Ranking minibinder variants against a Leuconostoc protein

The target is the pyridoxamine 5'-phosphate oxidase putative domain-containing protein from Leuconostoc.

Target sequence: MSPVEEALRLGVHVVNIATLSLDGTHPSNRFTYYALPETLTNFFYITTFRQSTKVKEIEKNPHVSFTTAPSDEKNAWVGSNDAIAEMLDTPIQTVSHLFEDQIDGWHNTVGDLDSNDWVVIKITFASAMIVSQDGVSYFPETEDD

Starting binder: SVEDRAKEILIKYTRRMLAIRLAEAEKSGDEEAAEEVRKYQVILAKWAKDPNVPLRALQRLAIRFGLGILVELLR

The two are predicted to dock like this:
Amino acid sequence: MSPVEEALRLGVHVVNIATLSLDGTHPSNRFTYYALPETLTNFFYITTFRQSTKVKEIEKNPHVSFTTAPSDEKNAWVGSNDAIAEMLDTPIQTVSHLFEDQIDGWHNTVGDLDSNDWVVIKITFASAMIVSQDGVSYFPETEDD
Amino acid sequence: SVEDRAKEILIKYTRRMLAIRLAEAEKSGDEEAAEEVRKYQVILAKWAKDPNVPLRALQRLAIRFGLGILVELLR
């Protein structure tokens, strides 16, 4: 299991996503939930309200940065300044089980995802830094032996 | 408007959470909790009919019942 996969799987499924403001003059950020695909390479999913400001910002400029909330075990987190957000056209129900299965208390907080209210966004990162009690590592992994 | 939509979402999800909390309180026999939830259900019903309700009032109510992440998700 790669360091980035391990840190994301240990995570509390909360990530801060930074976008460029609509007028392009400053960053905007907020927390969102994330969920992982069954086979993790270099992306994860977030879900958010279709009518939120971040959705408009991403539609205008898909370049984002993120930092996950530190995990309880190992105090592990993943950060990237080189990620792309893609709004999925796929019915939200095709991925909603990932959030239900991976996030404790999902039904008590969010309930079932209503596609009229919610959208899923794929976050693909080209590079990342992983920090934990075990140290610092990078995605892609360096070949420096 | 963006604000009007945010109010609609907060009302919808807070109403849902209050119903869940009421059912839990009634199942456990916690009448004090049940009465508190019913009080906020009345308040929310009044606010849902008021076009001038401040967004911050709806945000605070959502946060009170554990829905703080929804406030973030509207940003």

Nothing here is measured: every structure and every effect on binding is a model's prediction.

1. How does L73->E compare with the starting binder in affinity? Prediction: It far outperforms the start and becomes the incumbent. On binder helix 4, leucine rests against the target's T32, T48, F49 and W118. Glutamate still meets T32 and W118 and adds a hydrogen bond to the backbone of target Y33, while its own backbone bonds with that of F49. The site seems to reward a hydrogen-bonding side chain, which leucine lacks.

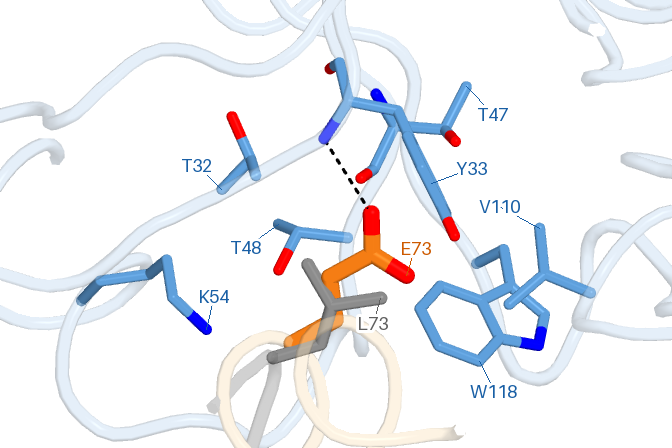
L73->E, with the old side chain in gray, the new in orange and target residues including T32, Y33 and W118 in blue. Dashes in these pictures mark polar contacts in a single prediction; the text goes by what most predictions agree on, which may be fewer bonds.

2. Gain, loss or no change in binding from V2->A? Prediction: No real change, so the incumbent stays. Valine, at the start of binder helix 1, touches the target's F49 and Q51. The shorter alanine reaches only Q51, suggesting that this particular contact with F49 is dispensable.

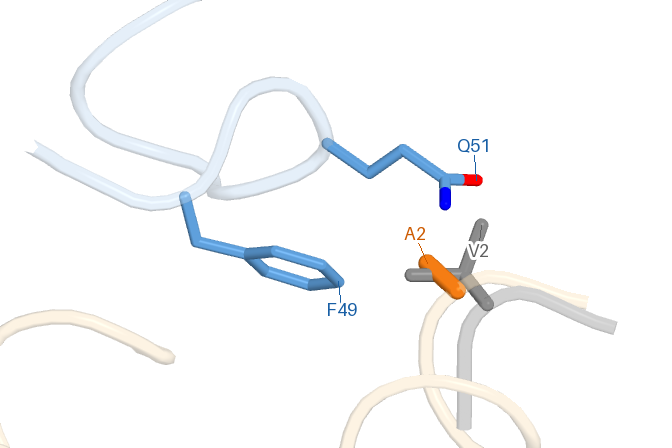
V2->A beside target F49 and Q51.

3. Judge the L70->T variant: does binding drop? Prediction: Yes, it drops sharply, and the change is discarded. This helix 4 leucine lies against the target's W118. With threonine, the model cannot place the binder reliably. A shorter, more polar side chain probably covers the tryptophan ring poorly.

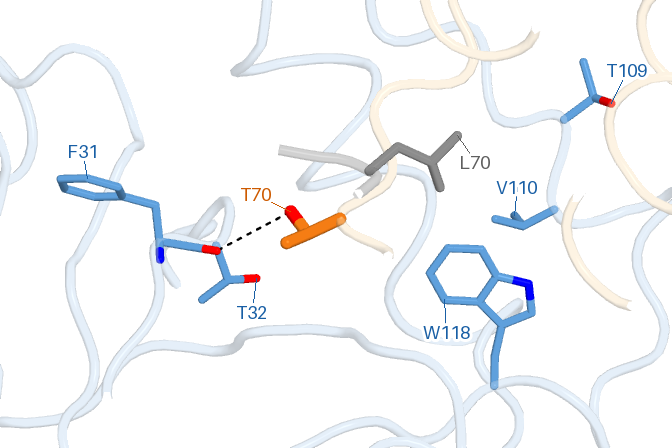
L70->T near target T109, V110 and W118.

4. How does A6->K + E73->D change affinity? Prediction: It probably raises it, and the pair enters the incumbent. Alanine 6 has no lasting target contact, whereas lysine reaches target F49. Aspartate 73 gives up glutamate's bonds to the target backbone at Y33 and F49, but settles against T48 and forms a new hydrogen bond with it. Either change, or both, could supply the gain.

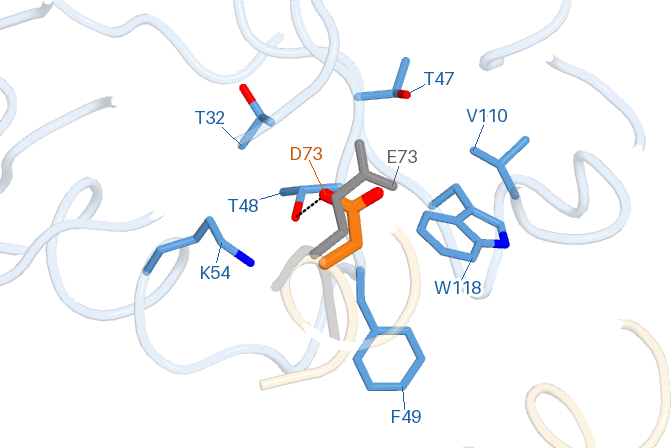
E73->D among target T48, F49, K54 and W118.

5. Does the V2->N + R16->K variant lose affinity? Prediction: Yes, a great deal is lost, and the incumbent stands. Binder V2 touches target F49 and Q51, while binder R16 leans on target N108 and hydrogen-bonds to the backbone of H107. The variant has no trustworthy placement to inspect. Lysine may fail to reproduce arginine's bonding, but the polar asparagine could also be responsible.

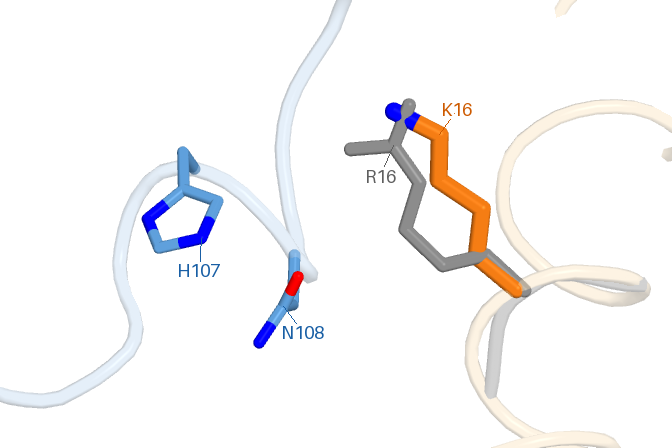
R16->K near target H107 and N108, with the variant laid onto the earlier design's pose.

6. How does R16->L + I69->V compare with the incumbent in affinity? Prediction: It falls short and is set aside. Leucine 16 still touches target N108, but its side chain cannot hydrogen-bond to the H107 backbone. Valine 69, a carbon smaller than isoleucine, keeps target T32 and Y33 but loses F31. Both losses are plausible costs, and this round cannot separate them.

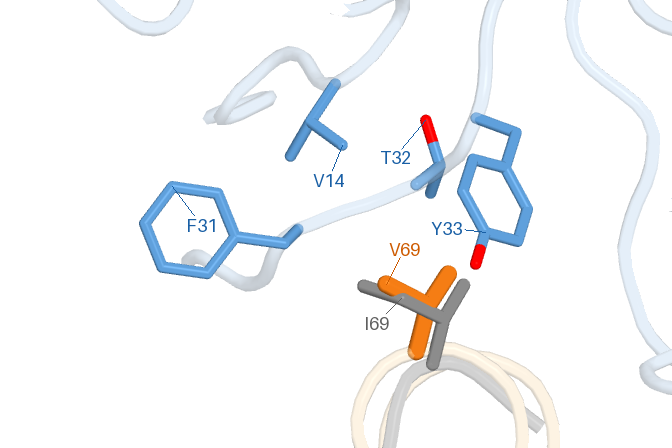
I69->V beside target V14, F31, T32 and Y33.

7. Gain, loss or no change in binding from K12->G? Prediction: Essentially no change, and lysine stays. Removing this helix 1 side chain removes a salt bridge to D112 in a target loop. Charge pairs often contribute little when water competes for them, which may be the case here.

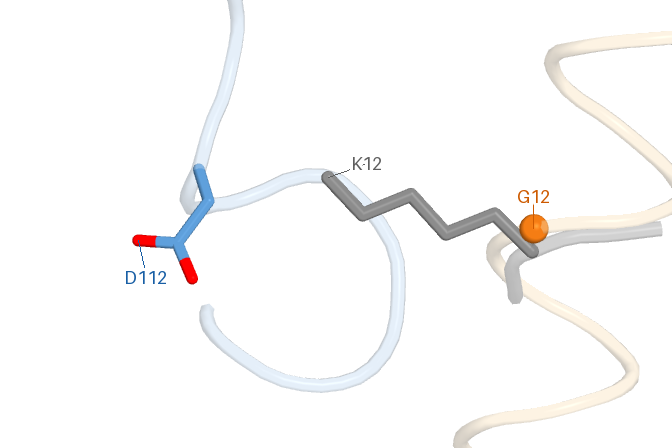
K12->G beside target D112.

8. Judge the L67->F variant: does binding drop? Prediction: Yes, it drops steeply, so leucine remains. On helix 4, leucine sits against target T109. Phenylalanine finds no stable partner, and the binder shifts, with its V2 leaving target F49 and Q51. The rigid ring may be too bulky for the space leucine occupies.

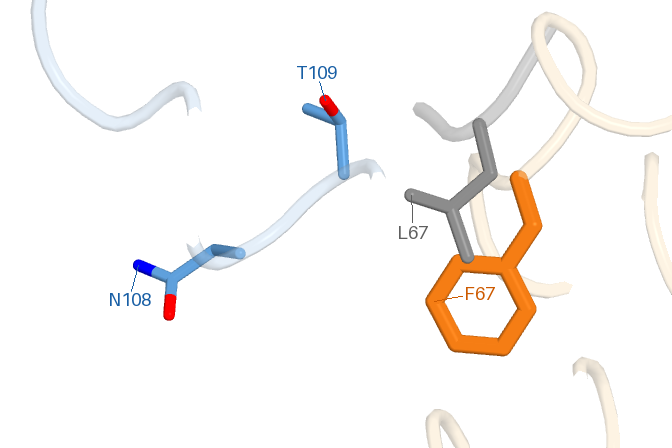
L67->F beside target N108 and T109.

9. How does R75->P change affinity? Prediction: It probably lowers it greatly, and the incumbent is kept. The binder's terminal arginine makes a backbone-to-backbone hydrogen bond with target T53. The proline variant cannot be positioned with confidence. Proline lacks an amide hydrogen and restricts the backbone, so it may disrupt the shape this end needs.

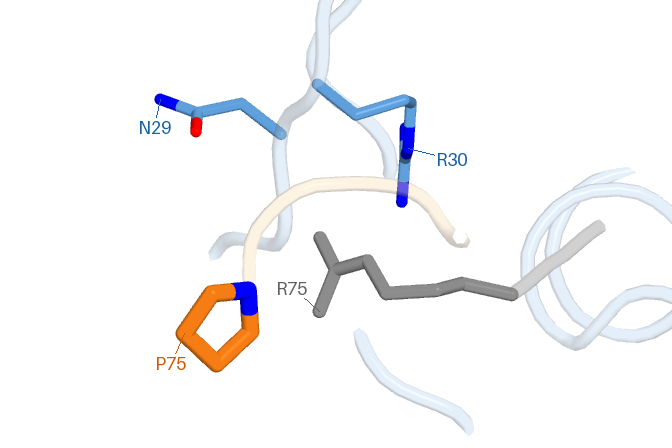
R75->P near target N29 and R30, with the variant laid onto the earlier design's pose.

10. Does the L70->Y variant lose affinity? Prediction: Yes, affinity is lost, and the change is dropped. Leucine nestles against target V110 and W118, whereas tyrosine meets F49 and L113 as the binder moves. Together with round 3, this suggests a site suited to a medium-sized nonpolar side chain.

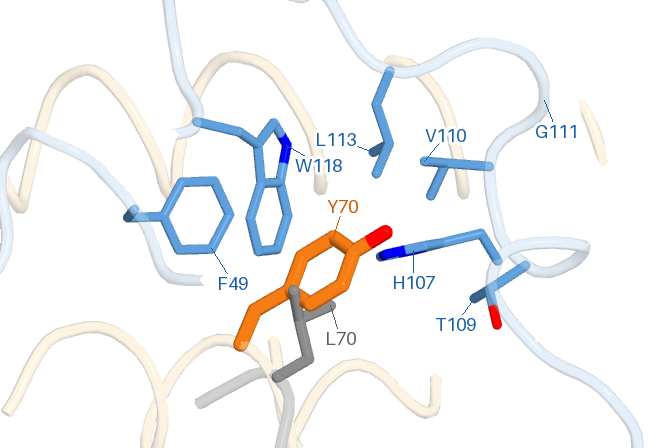
L70->Y among target F49, V110, L113 and W118.

11. How does R5->N compare with the incumbent in affinity? Prediction: It falls far short, so arginine stays. From helix 1, arginine forms a salt bridge with target D117. The short, neutral asparagine only grazes target Q51, and binder V2 and K6 both lose target F49. Binder K12 now pairs with D117, apparently without compensating. Arginine may therefore help seat the start of this helix.

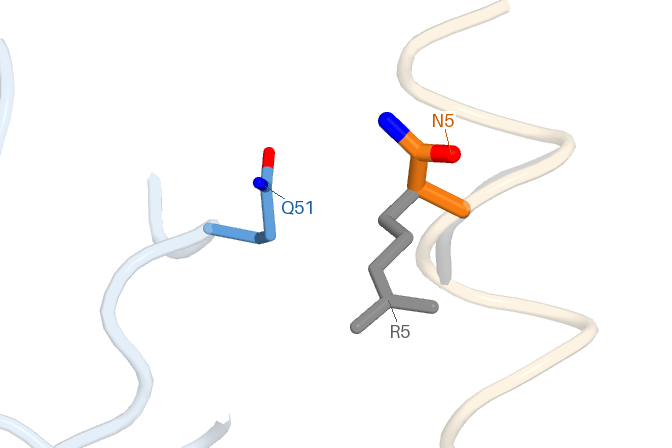
R5->N near target Q51, with the old binder laid onto the new pose.

12. Gain, loss or no change in binding from L70->I + D73->L? Prediction: Loss, and neither change is kept. Isoleucine 70 retains target V110 but trades W118 for T109. Leucine 73 preserves the backbone-mediated bonds to target T48 and K54, yet cannot make aspartate's side-chain bond to T48. The altered branching, the lost polarity or both may matter.

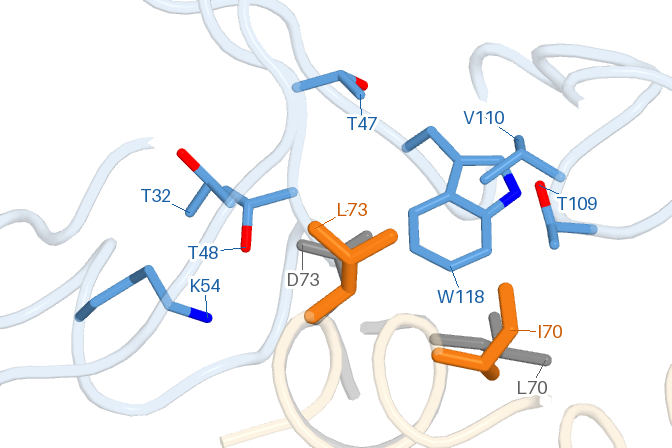
L70->I + D73->L among target T48, K54, T109, V110 and W118.

13. Judge the L74->F variant: does binding drop? Prediction: No, it holds about steady, and the incumbent continues. Leucine, at the end of helix 4, touches target F49 and W118. Phenylalanine keeps only F49, while binder E72 gains contact with target F31. These differences may roughly cancel.

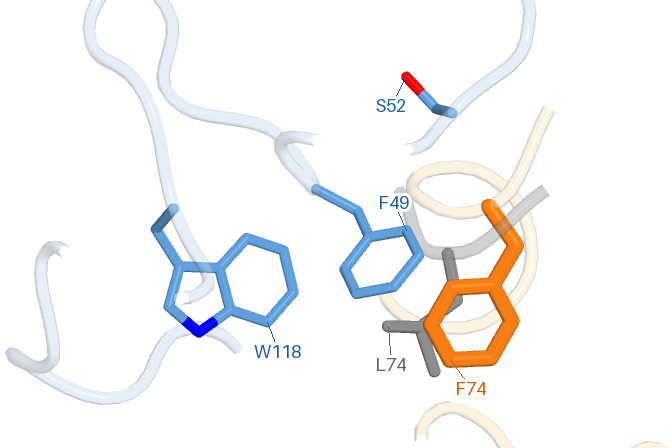
L74->F beside target F49, S52 and W118.

14. How does Y13->A change affinity? Prediction: It probably raises it, making this variant the incumbent. The helix 1 tyrosine lies against target N108, V110 and G111 and hydrogen-bonds to the loop backbone from V110 to D112. Alanine merely brushes N108, while binder R16 gains a bond to the backbone of target V110. The lost contacts do not explain a gain, though removing the ring may let arginine approach the loop more comfortably.

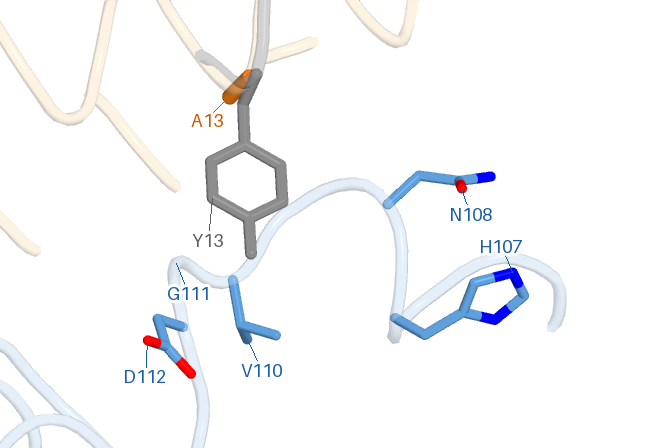
Y13->A near target N108, V110, G111 and D112.

15. Does the A13->G + D73->L variant lose affinity? Prediction: Yes, affinity is lost, and the incumbent holds. Glycine 13 loses the light touch on target N108, and binder R16 exchanges its bond to the target backbone at V110 for one at T109. Leucine 73 again forfeits the side-chain bond to target T48. That echoes round 12, but glycine may also loosen helix 1.

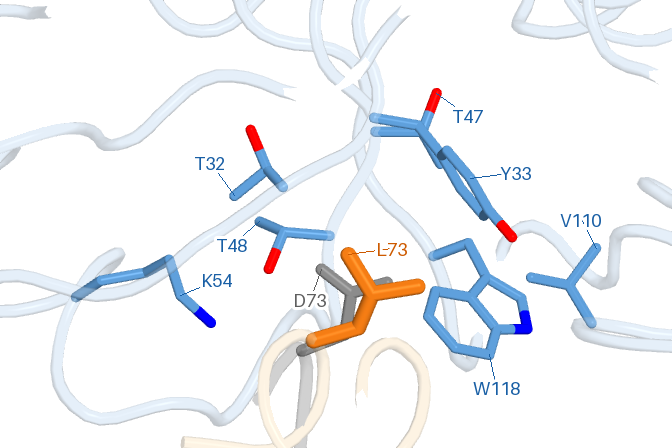
D73->L among target T32, T48, K54 and W118.

16. How does I20->S + E72->W compare with the incumbent in affinity? Prediction: It falls short and is not carried forward. Isoleucine 20 rests on target N108, which the smaller serine scarcely reaches. Tryptophan 72 keeps target R30 and adds F31, but the binder backbone loses its bonds from position 72 to target K54 and from position 73 to target T48. Thinner packing on helix 1 or a disturbed end of helix 4 could be the cause.

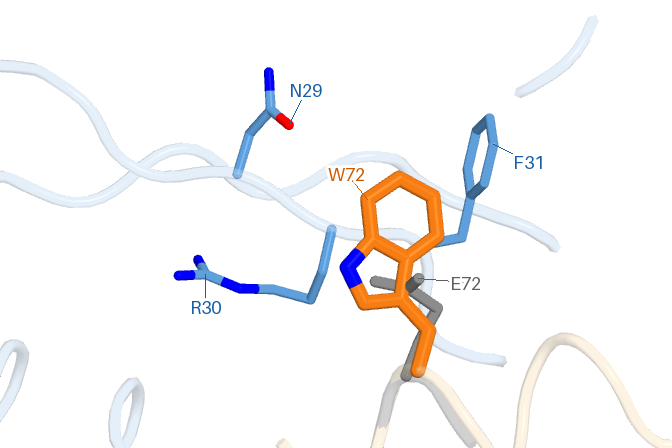
E72->W beside target N29, R30 and F31.

The best design overall comes from round 14. It carries A6->K + Y13->A + L73->D relative to the start, is predicted to bind far better, and has a confidently modelled interface.

Final binder: SVEDRKKEILIKATRRMLAIRLAEAEKSGDEEAAEEVRKYQVILAKWAKDPNVPLRALQRLAIRFGLGILVEDLR

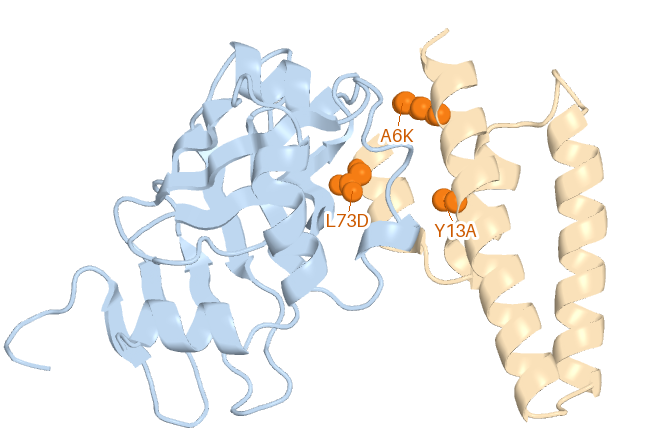
The whole final complex, with the target in pale blue, the binder in pale orange and side chains that differ from the start as orange spheres.

On binder helix 4, the predictions favor an acidic hydrogen-bonding residue at position 73, near target T48. Glutamate clearly beats leucine there, while aspartate's further advantage appears only alongside binder K6. They also favor leucine at 67 against target T109 and at 70 against target W118. Position 74 accepts leucine or phenylalanine against target F49, and the backbone at 75 should remain able to bond with target T53.

On helix 1, the predictions favor arginine at 5 to pair with target D117, and alanine over tyrosine at 13. Position 2 tolerates alanine and position 12 tolerates glycine. Binder R16 and I20, near target N108, and binder I69 and E72, along the target strand from R30 to Y33, seem worth keeping, though the evidence comes only from paired changes. The clearest choices to avoid are asparagine at 5, phenylalanine at 67, threonine or tyrosine at 70, leucine at 73 and proline at 75.